# Nanobody variants against a putative peptidoglycan binding domain-containing protein

The target is a putative peptidoglycan binding domain-containing protein from Streptomycetaceae.

Target sequence, possibly one domain of the full protein: MTVRRSQGLRRASLSVVLLGAVCAGAGAAPDHRPSGLHGELVAAGLTTAGQLTVGGTPPSDLVGLWQSVLWADGYAAPSSVTCAYDEATAAATRIWQNNHQLSPDGIVGPATWGVAAERIAPAGRWMAYLGERHGLPLRLDGDGTYEVYDGGRFHRLRTDIVTLTHCR

Starting nanobody, numbered sequentially from its first residue: QVQLQESGGGLVQAGGSLRLSCAASGNTSRIALIGWYRQAPGKEREFVAGILYDFLMYADSVKGRFTISRDNAKNTVYLQMNSLKPEDTAVYYCAAILFPNRIKYWGQGTQVTVSS

Predicted structure:
Amino acid sequence: MTVRRSQGLRRASLSVVLLGAVCAGAGAAPDHRPSGLHGELVAAGLTTAGQLTVGGTPPSDLVGLWQSVLWADGYAAPSSVTCAYDEATAAATRIWQNNHQLSPDGIVGPATWGVAAERIAPAGRWMAYLGERHGLPLRLDGDGTYEVYDGGRFHRLRTDIVTLTHCR
Amino acid sequence: QVQLQESGGGLVQAGGSLRLSCAASGNTSRIALIGWYRQAPGKEREFVAGILYDFLMYADSVKGRFTISRDNAKNTVYLQMNSLKPEDTAVYYCAAILFPNRIKYWGQGTQVTVSS
Repeated sequence: MTVRRSQGLRRASLSVVLLGAVCAGAGAAPDHRPSGLHGELVAAGLTTAGQLTVGGTPPSDLVGLWQSVLWADGYAAPSSVTCAYDEATAAATRIWQNNHQLSPDGIVGPATWGVAAERIAPAGRWMAYLGERHGLPLRLDGDGTYEVYDGGRFHRLRTDIVTLTHCR
Repeated sequence: QVQLQESGGGLVQAGGSLRLSCAASGNTSRIALIGWYRQAPGKEREFVAGILYDFLMYADSVKGRFTISRDNAKNTVYLQMNSLKPEDTAVYYCAAILFPNRIKYWGQGTQVTVSS
């Protein structure tokens, strides 16, 4: 996945804030759209995608998405997004899992996807994974299929083969 | 706490241009996604454009006509709106979503009216 850099607002290392927390300050309006509910819907879709394991998972765009999450959170370099679930991916996954209160088994199943999905926020018809270092633009089609931004456009995430240009 | 203040709205003829500004203040270091939504009368509030860390996002209906940018020295995000159409008429809201808990803050909105 290629990320275009723009000059941005600084990110801080601070503060856990609860979902649905009250907006405060001058000019703030109540948020009637539940961002937590949207994230839960995405989590359910990801948790049904199957397990990713070394030796048990053929290469696919879905593996590339997980590797992109590791990159977005600072656990892997962009060159590690290969769409192949290798030992390097499993090692980075174990560290990620440990830092997120999960069993560090290096297997991406429903629990691991569920925790990652808590970082997804809505942006209209788009969604965004909010990583510690980078973000990932995402989208759901009307039939519930995930799309990822690749090569300047969104295209369908395949769970069975590699189509992402970054992985080829 | 983040405060957002929009400016730059107004009345413009179809085909014209406007630039909206959103000044952010408070604890801005946690902002992960900042950008613009709009709400036309009788319609749901919809995403227009935003900045996700280093990635620029646009709704399909505005891509190619609107450009989002930011000035980090001023903590300000801009929406340059070109080739405006009557269907762009709406109240435009600045919004910011914070890392990691996705708390969203809204500005008060600025009216954009595009006459034919």

Every structure and binding effect described here is the output of a calculation, not of a laboratory measurement.

## Y53->I

Grafting Y53->I onto the working design, here the starting nanobody, greatly loosens its predicted grip on the target. Y53 sits in CDR2, where its side chain rests against L130, H134 and G135 of the target and hydrogen-bonds to the backbone of G131. With isoleucine there, the model no longer settles on a trustworthy placement, so there are no new contacts to read. A likely reason is that isoleucine is purely hydrophobic: it can offer grease to L130 but cannot replace the hydrogen bond. The working design keeps Y53.

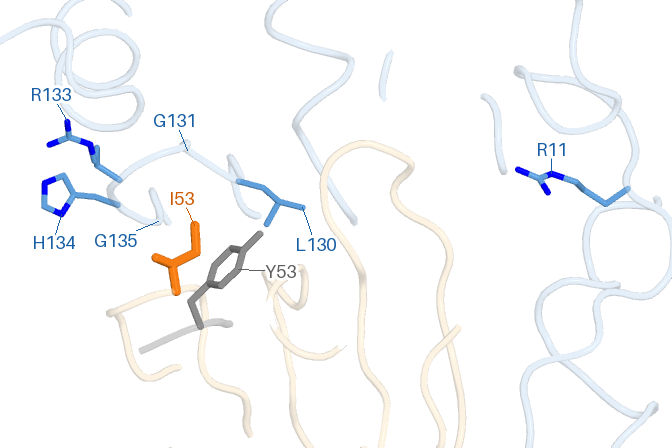
Close-up of Y53->I, with the old side chain in gray, the new one in orange and target residues, including L130, G131, H134 and G135, in blue. In every panel, a dashed line is a polar contact in that particular model; the text counts only contacts that most of the models share.

## L52->I/L56->M

Engineered into the working design, the L52->I/L56->M pair is predicted to loosen binding to the target by a large margin. Both residues lie in CDR2. L52 presses against A128 and G135 of the target, and I52 still does; neither L56 nor M56 makes a steady contact. The binder shifts, however, and P100 in CDR3 loses its contact with the target's R119. That loss may contribute, but the local contacts do not explain so large a drop, and the pair cannot tell us which mutation matters more. Neither is carried forward.

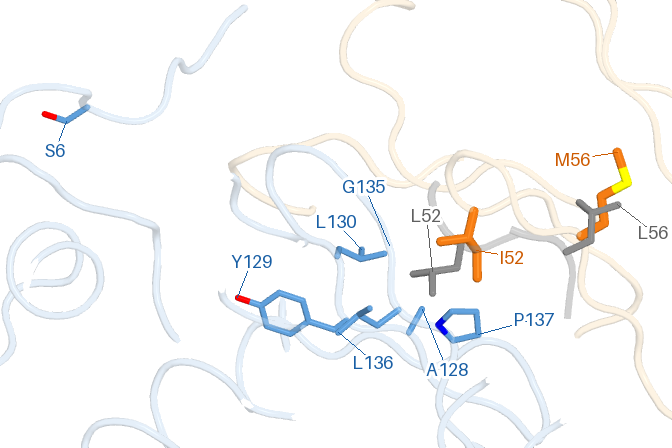
Close-up of L52->I/L56->M, with target residues including A128, L130, G135 and P137.

## I31->V/N101->Y

With I31->V/N101->Y in place, the binder appears to underperform the working design, according to the prediction. In CDR1, I31 only grazes L9 of the target, and the shorter V31 loses even that. In CDR3, N101 has no steady target contact, while Y101 reaches just far enough to brush H32. The pose also shifts. One inference is that a large aromatic ring gains little where it finds so little surface to cover, but the two mutations arrive together and cannot be separated. The working design stays as it is.

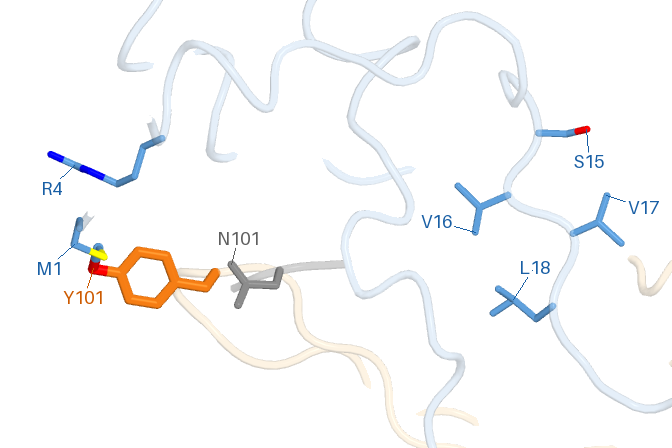
Close-up of N101->Y, with target residues including M1, R4, V16 and L18.

## Y53->R

Grafting Y53->R onto the working design improves its predicted grip on the target. The tyrosine's side chain contacts L130, H134 and G135 and hydrogen-bonds to the backbone of G131. R53 gives up L130 but keeps H134 and G135, adds R133, and hydrogen-bonds to the backbone of both G131 and E132. The binder shifts slightly to accommodate it. The extra backbone hydrogen bonding is a reasonable explanation: arginine is long and polar, and this stretch of target offers exposed backbone to a side chain that can reach it. R53 becomes part of the working design.

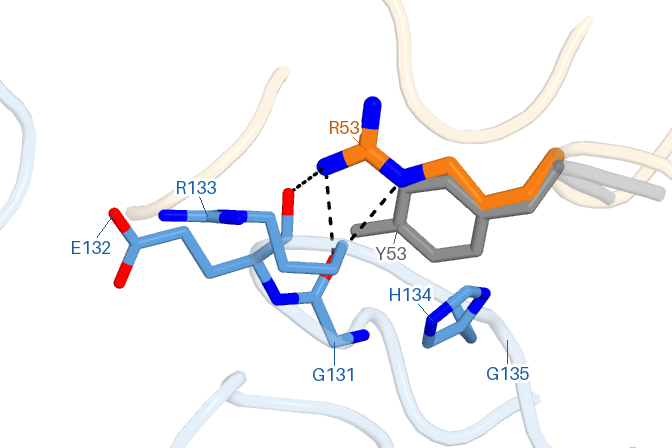
Close-up of Y53->R, with the old binder laid onto the new pose and target residues G131, E132, R133, H134 and G135.

## F99->R/N101->I

Engineered into the working design, the F99->R/N101->I pair is predicted to loosen binding to the target. F99, in CDR3, lies against R119, G131 and E132 of the target. R99 keeps those neighbors, adds L130 and a hydrogen bond to its backbone, and forms salt bridges with D73 and E132, though its positive charge also sits close to that of R119. At 101, neither asparagine nor isoleucine has a steady contact. The shifted pose costs contacts elsewhere: L52 with L136, R53 with R133 and P100 with R119. Those losses may outweigh the new charge pairs. The pair is set aside, with neither mutation isolated.

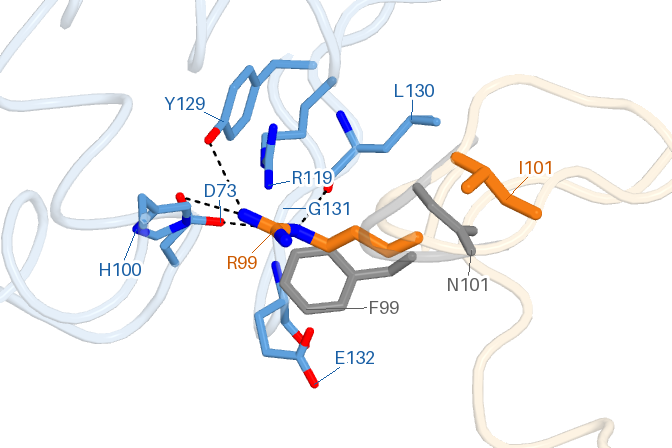
Close-up of F99->R/N101->I, with the old binder laid onto the new pose and target residues including D73, R119, L130 and E132.

## R53->P/P100->I

With R53->P/P100->I in place, the binder appears to underperform the working design by a wide margin, as modelled. R53 hydrogen-bonds to the backbone of G131 and E132 and lies along R133, H134 and G135, while P100 in CDR3 rests on R119. The model gives no reliable placement for the double variant, so what replaces these contacts is unknown. Proline's short, nonpolar side chain cannot make arginine's hydrogen bonds, which plausibly hurts, but P100->I may share the blame. Both original residues stay.

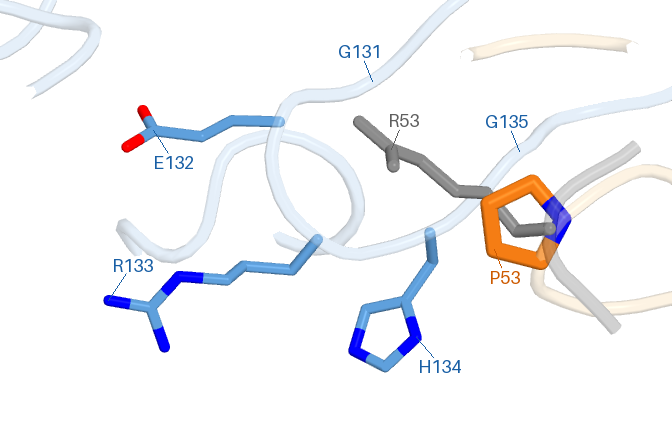
Close-up of R53->P, with the variant laid onto the earlier design's pose and target residues G131, E132, R133, H134 and G135.

## L52->F/R53->S

Grafting L52->F/R53->S onto the working design greatly loosens its predicted grip on the target. These neighbors in CDR2 do different jobs: L52 fits against A128, G135, L136 and P137, while R53 reaches the backbone of G131 and E132. Again the variant has no dependable modelled pose. Phenylalanine is bulkier than leucine, and serine, though polar, is much shorter than arginine, so poorer fit and poorer reach are both plausible causes. The pair does not show which dominates, and the working design is unchanged.

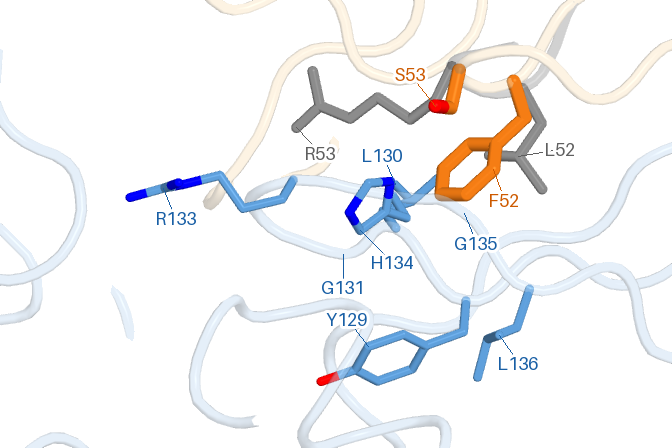
Close-up of L52->F/R53->S, with the variant laid onto the earlier design's pose and target residues including G131, H134, G135 and L136.

## F99->K

Engineered into the working design, the F99->K mutation is predicted to loosen binding to the target by a large margin. F99 spreads over R119, G131 and E132. K99 keeps only E132, where its side chain also hydrogen-bonds to the backbone, and the binder adopts a different pose altogether. Opposite charges might seem to favor lysine beside E132, but one such neighbor apparently does not make up for the broader contact of the ring. Because the whole pose changes, the effect is probably not purely local. F99 stays.

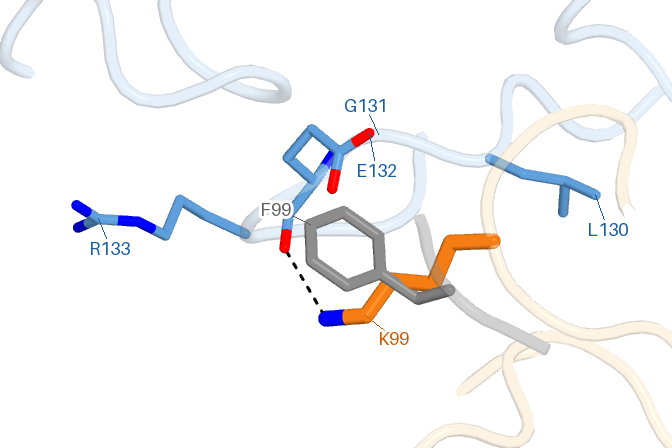
Close-up of F99->K, with the old binder laid onto the new pose and target residues L130, G131, E132 and R133.

## Y58->L/F99->R

With Y58->L/F99->R in place, the binder appears to outbind the working design, by prediction. At the edge of CDR2, Y58 merely grazes W126 of the target, and L58 does the same. The larger change is in CDR3. F99 lies on R119, G131 and E132; R99 lies on L130, G131 and E132, hydrogen-bonds to the backbone of L130 and forms a salt bridge with D73, despite sitting near the like-charged R119. These polar contacts may well help, although the pair alone does not prove that R99 is responsible. Both mutations enter the working design.

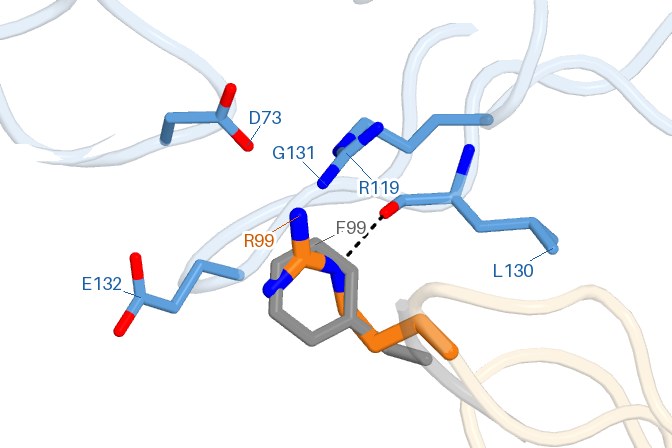
Close-up of F99->R, with the old binder laid onto the new pose and target residues D73, R119, L130, G131 and E132.

## M57->V

Grafting M57->V onto the working design greatly loosens its predicted grip on the target. M57, in CDR2, lays its side chain against W126. The valine variant yields no pose that can be relied on, so its contacts cannot be compared directly. Both residues are hydrophobic, which makes size the obvious difference: valine is shorter and probably covers less of the broad tryptophan. This is a single mutation, so the loss belongs to position 57. The working design retains methionine.

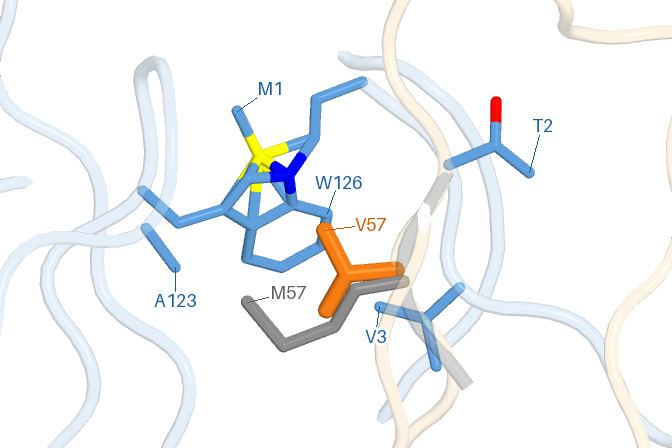
Close-up of M57->V, with the variant laid onto the earlier design's pose and target residues including V3, A123 and W126.

## D54->Y/L58->A

Engineered into the working design, the D54->Y/L58->A pair is predicted to loosen binding to the target by a large margin. Both positions are in CDR2 and touch the target only lightly: D54 skims H134 and G135, and L58 skims W126. No convincing pose emerges for the variant. Exchanging a small, negatively charged residue for a bulky ring could disturb a closely fitted loop, while alanine removes most of the side chain at 58. These slight contacts do not account for the size of the loss, nor can it be assigned to one mutation. D54 and L58 remain.

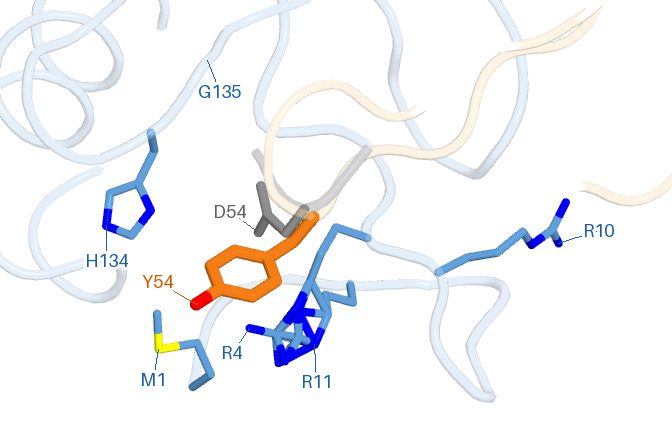
Close-up of D54->Y, with target residues including R4, R10, H134 and G135.

## R53->Y

With R53->Y in place, the binder appears to outbind the working design, again by prediction. R53 hydrogen-bonds to the backbone of G131 and E132 and rests on H134 and G135. Y53 keeps the bond to G131, gives up the one to E132, and lies on R133, H134 and G135. As the pose shifts, R102 gains contact with I120, while R99 loses its salt bridge with D73 and its backbone hydrogen bond to L130, but also moves away from R119. Arginine was favored here when residue 99 was phenylalanine; with R99 present, a neutral aromatic may suit the site better than a second positive charge. Y53 joins the working design.

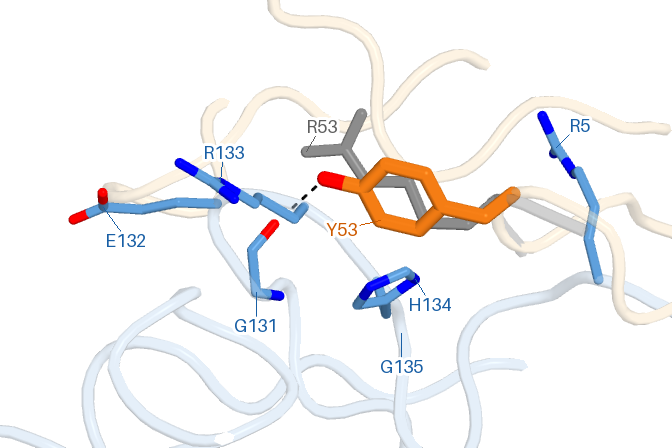
Close-up of R53->Y, with the old binder laid onto the new pose and target residues including G131, E132, R133, H134 and G135.

## L58->Y

Grafting L58->Y onto the working design leaves its predicted grip on the target essentially unchanged. Leucine and tyrosine both only skim W126, and the pose moves a little. With so slight a contact, it makes sense that neither the added ring nor its hydroxyl matters much. The result also informs the earlier Y58->L/F99->R pair: restoring Y58 costs little, so in this background the benefit seems to rest mainly on R99. The working design keeps L58.

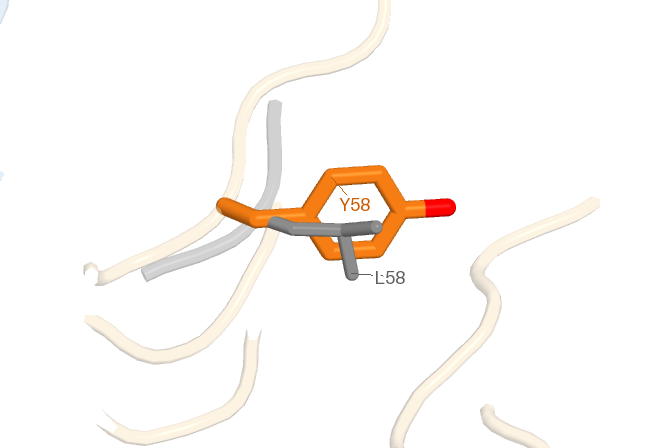
Close-up of L58->Y, where no target residue is close enough to be drawn.

## L52->W/R102->T

Engineered into the working design, the L52->W/R102->T pair is predicted to loosen binding to the target by a large margin. L52 nestles against A128, G135, L136 and P137. R102, in CDR3, covers P34, S35, E118, R119, I120 and A121, and its side chain hydrogen-bonds to the backbone of E118 and I120. The model finds no credible pose for the variant. Tryptophan may be too large for leucine's site, and threonine is too short to match arginine's reach, but the two effects cannot be separated. Both original residues stay.

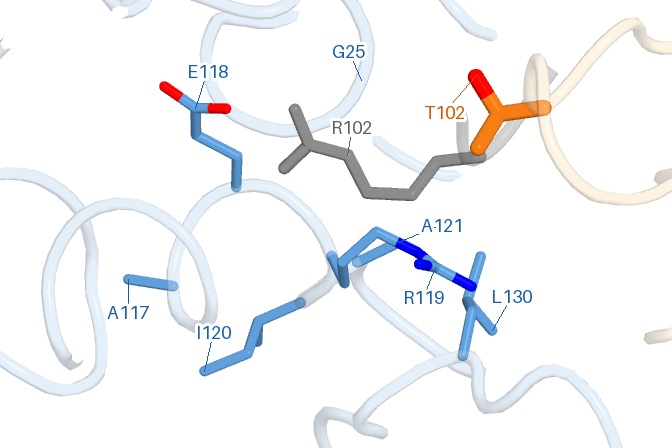
Close-up of R102->T, with target residues including E118, R119, I120 and A121.

## R102->Y

With R102->Y in place, the binder appears to underperform the working design by a wide margin, as computed. Y102 turns to R119 and L130, hydrogen-bonding to R119 and to the backbone of L130, but the bonds to the backbone of E118 and I120 disappear. The shifted pose brings Y53 onto G131 and I97 onto L130, yet I97 leaves A121, R99 leaves L130 and P100 leaves R119. Tyrosine can hydrogen-bond, but it lacks arginine's charge and length, and apparently cannot hold the same set of contacts. Here the mutation stands alone, so the loss traces to position 102. R102 stays.

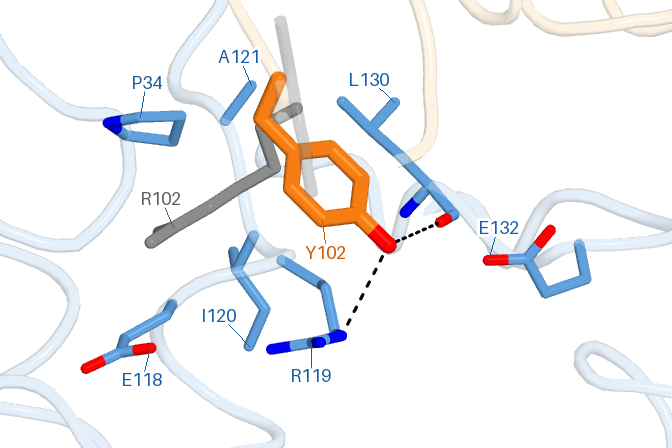
Close-up of R102->Y, with target residues including E118, R119, I120, A121 and L130.

## Y53->H

Grafting Y53->H onto the working design loosens its predicted grip on the target. H53 preserves every listed contact of the tyrosine: the hydrogen bond to the backbone of G131 and the packing against R133, H134 and G135. What changes is a small shift in pose, in which R102 loses I120. Histidine's smaller ring may fill the site less well, but the contacts explain the result only in part. Y53 stays.

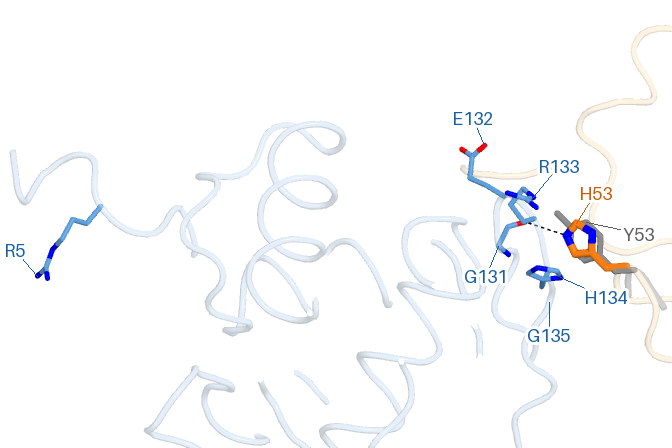
Close-up of Y53->H, with target residues including G131, E132, R133, H134 and G135.

## The final design

The best design overall is the one formed at R53->Y. It differs from the starting nanobody only by Y58->L and F99->R, since position 53 has returned to tyrosine, and it is predicted to bind far better than the start.

Final sequence: QVQLQESGGGLVQAGGSLRLSCAASGNTSRIALIGWYRQAPGKEREFVAGILYDFLMLADSVKGRFTISRDNAKNTVYLQMNSLKPEDTAVYYCAAILRPNRIKYWGQGTQVTVSS

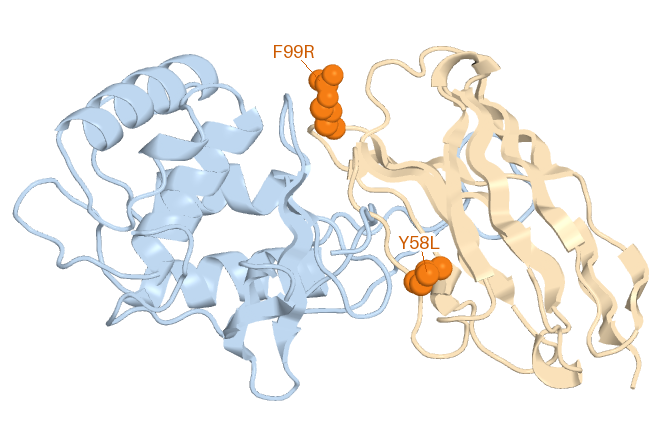
The whole final complex, with the target in pale blue, the binder in pale orange and the side chains that differ from the start as orange spheres.

## What this target wants from a binder

The predictions favor a CDR2 that fits closely and a CDR3 that reaches the target's backbone with arginine. At 52, leucine sits among A128, G135, L136 and P137; isoleucine, phenylalanine and tryptophan all appear in losing variants, though always beside another mutation. At 57, methionine against W126 is favored over the shorter valine.

Position 53 calls for a side chain that can hydrogen-bond to the backbone of G131 while covering H134 and G135. Tyrosine and arginine both serve, and the better choice depends on the rest of the binder: arginine with F99, tyrosine with R99. Isoleucine and histidine are disfavored; proline and serine also lose, but only in pairs.

In CDR3, R102 is best kept for its long, polar reach to E118 and I120. At 99, arginine is favored in the final setting, but positive charge alone is not enough, since lysine does poorly. R99's salt bridge with D73 is absent from the final design, so it does not appear essential. Position 58 tolerates leucine or tyrosine, and 101 has shown no benefit from a larger hydrophobic or aromatic residue, though neither was tested alone.

The broader lesson is to protect the closely fitted positions, to match reach as well as charge, and to recheck a favored residue whenever its neighbors change.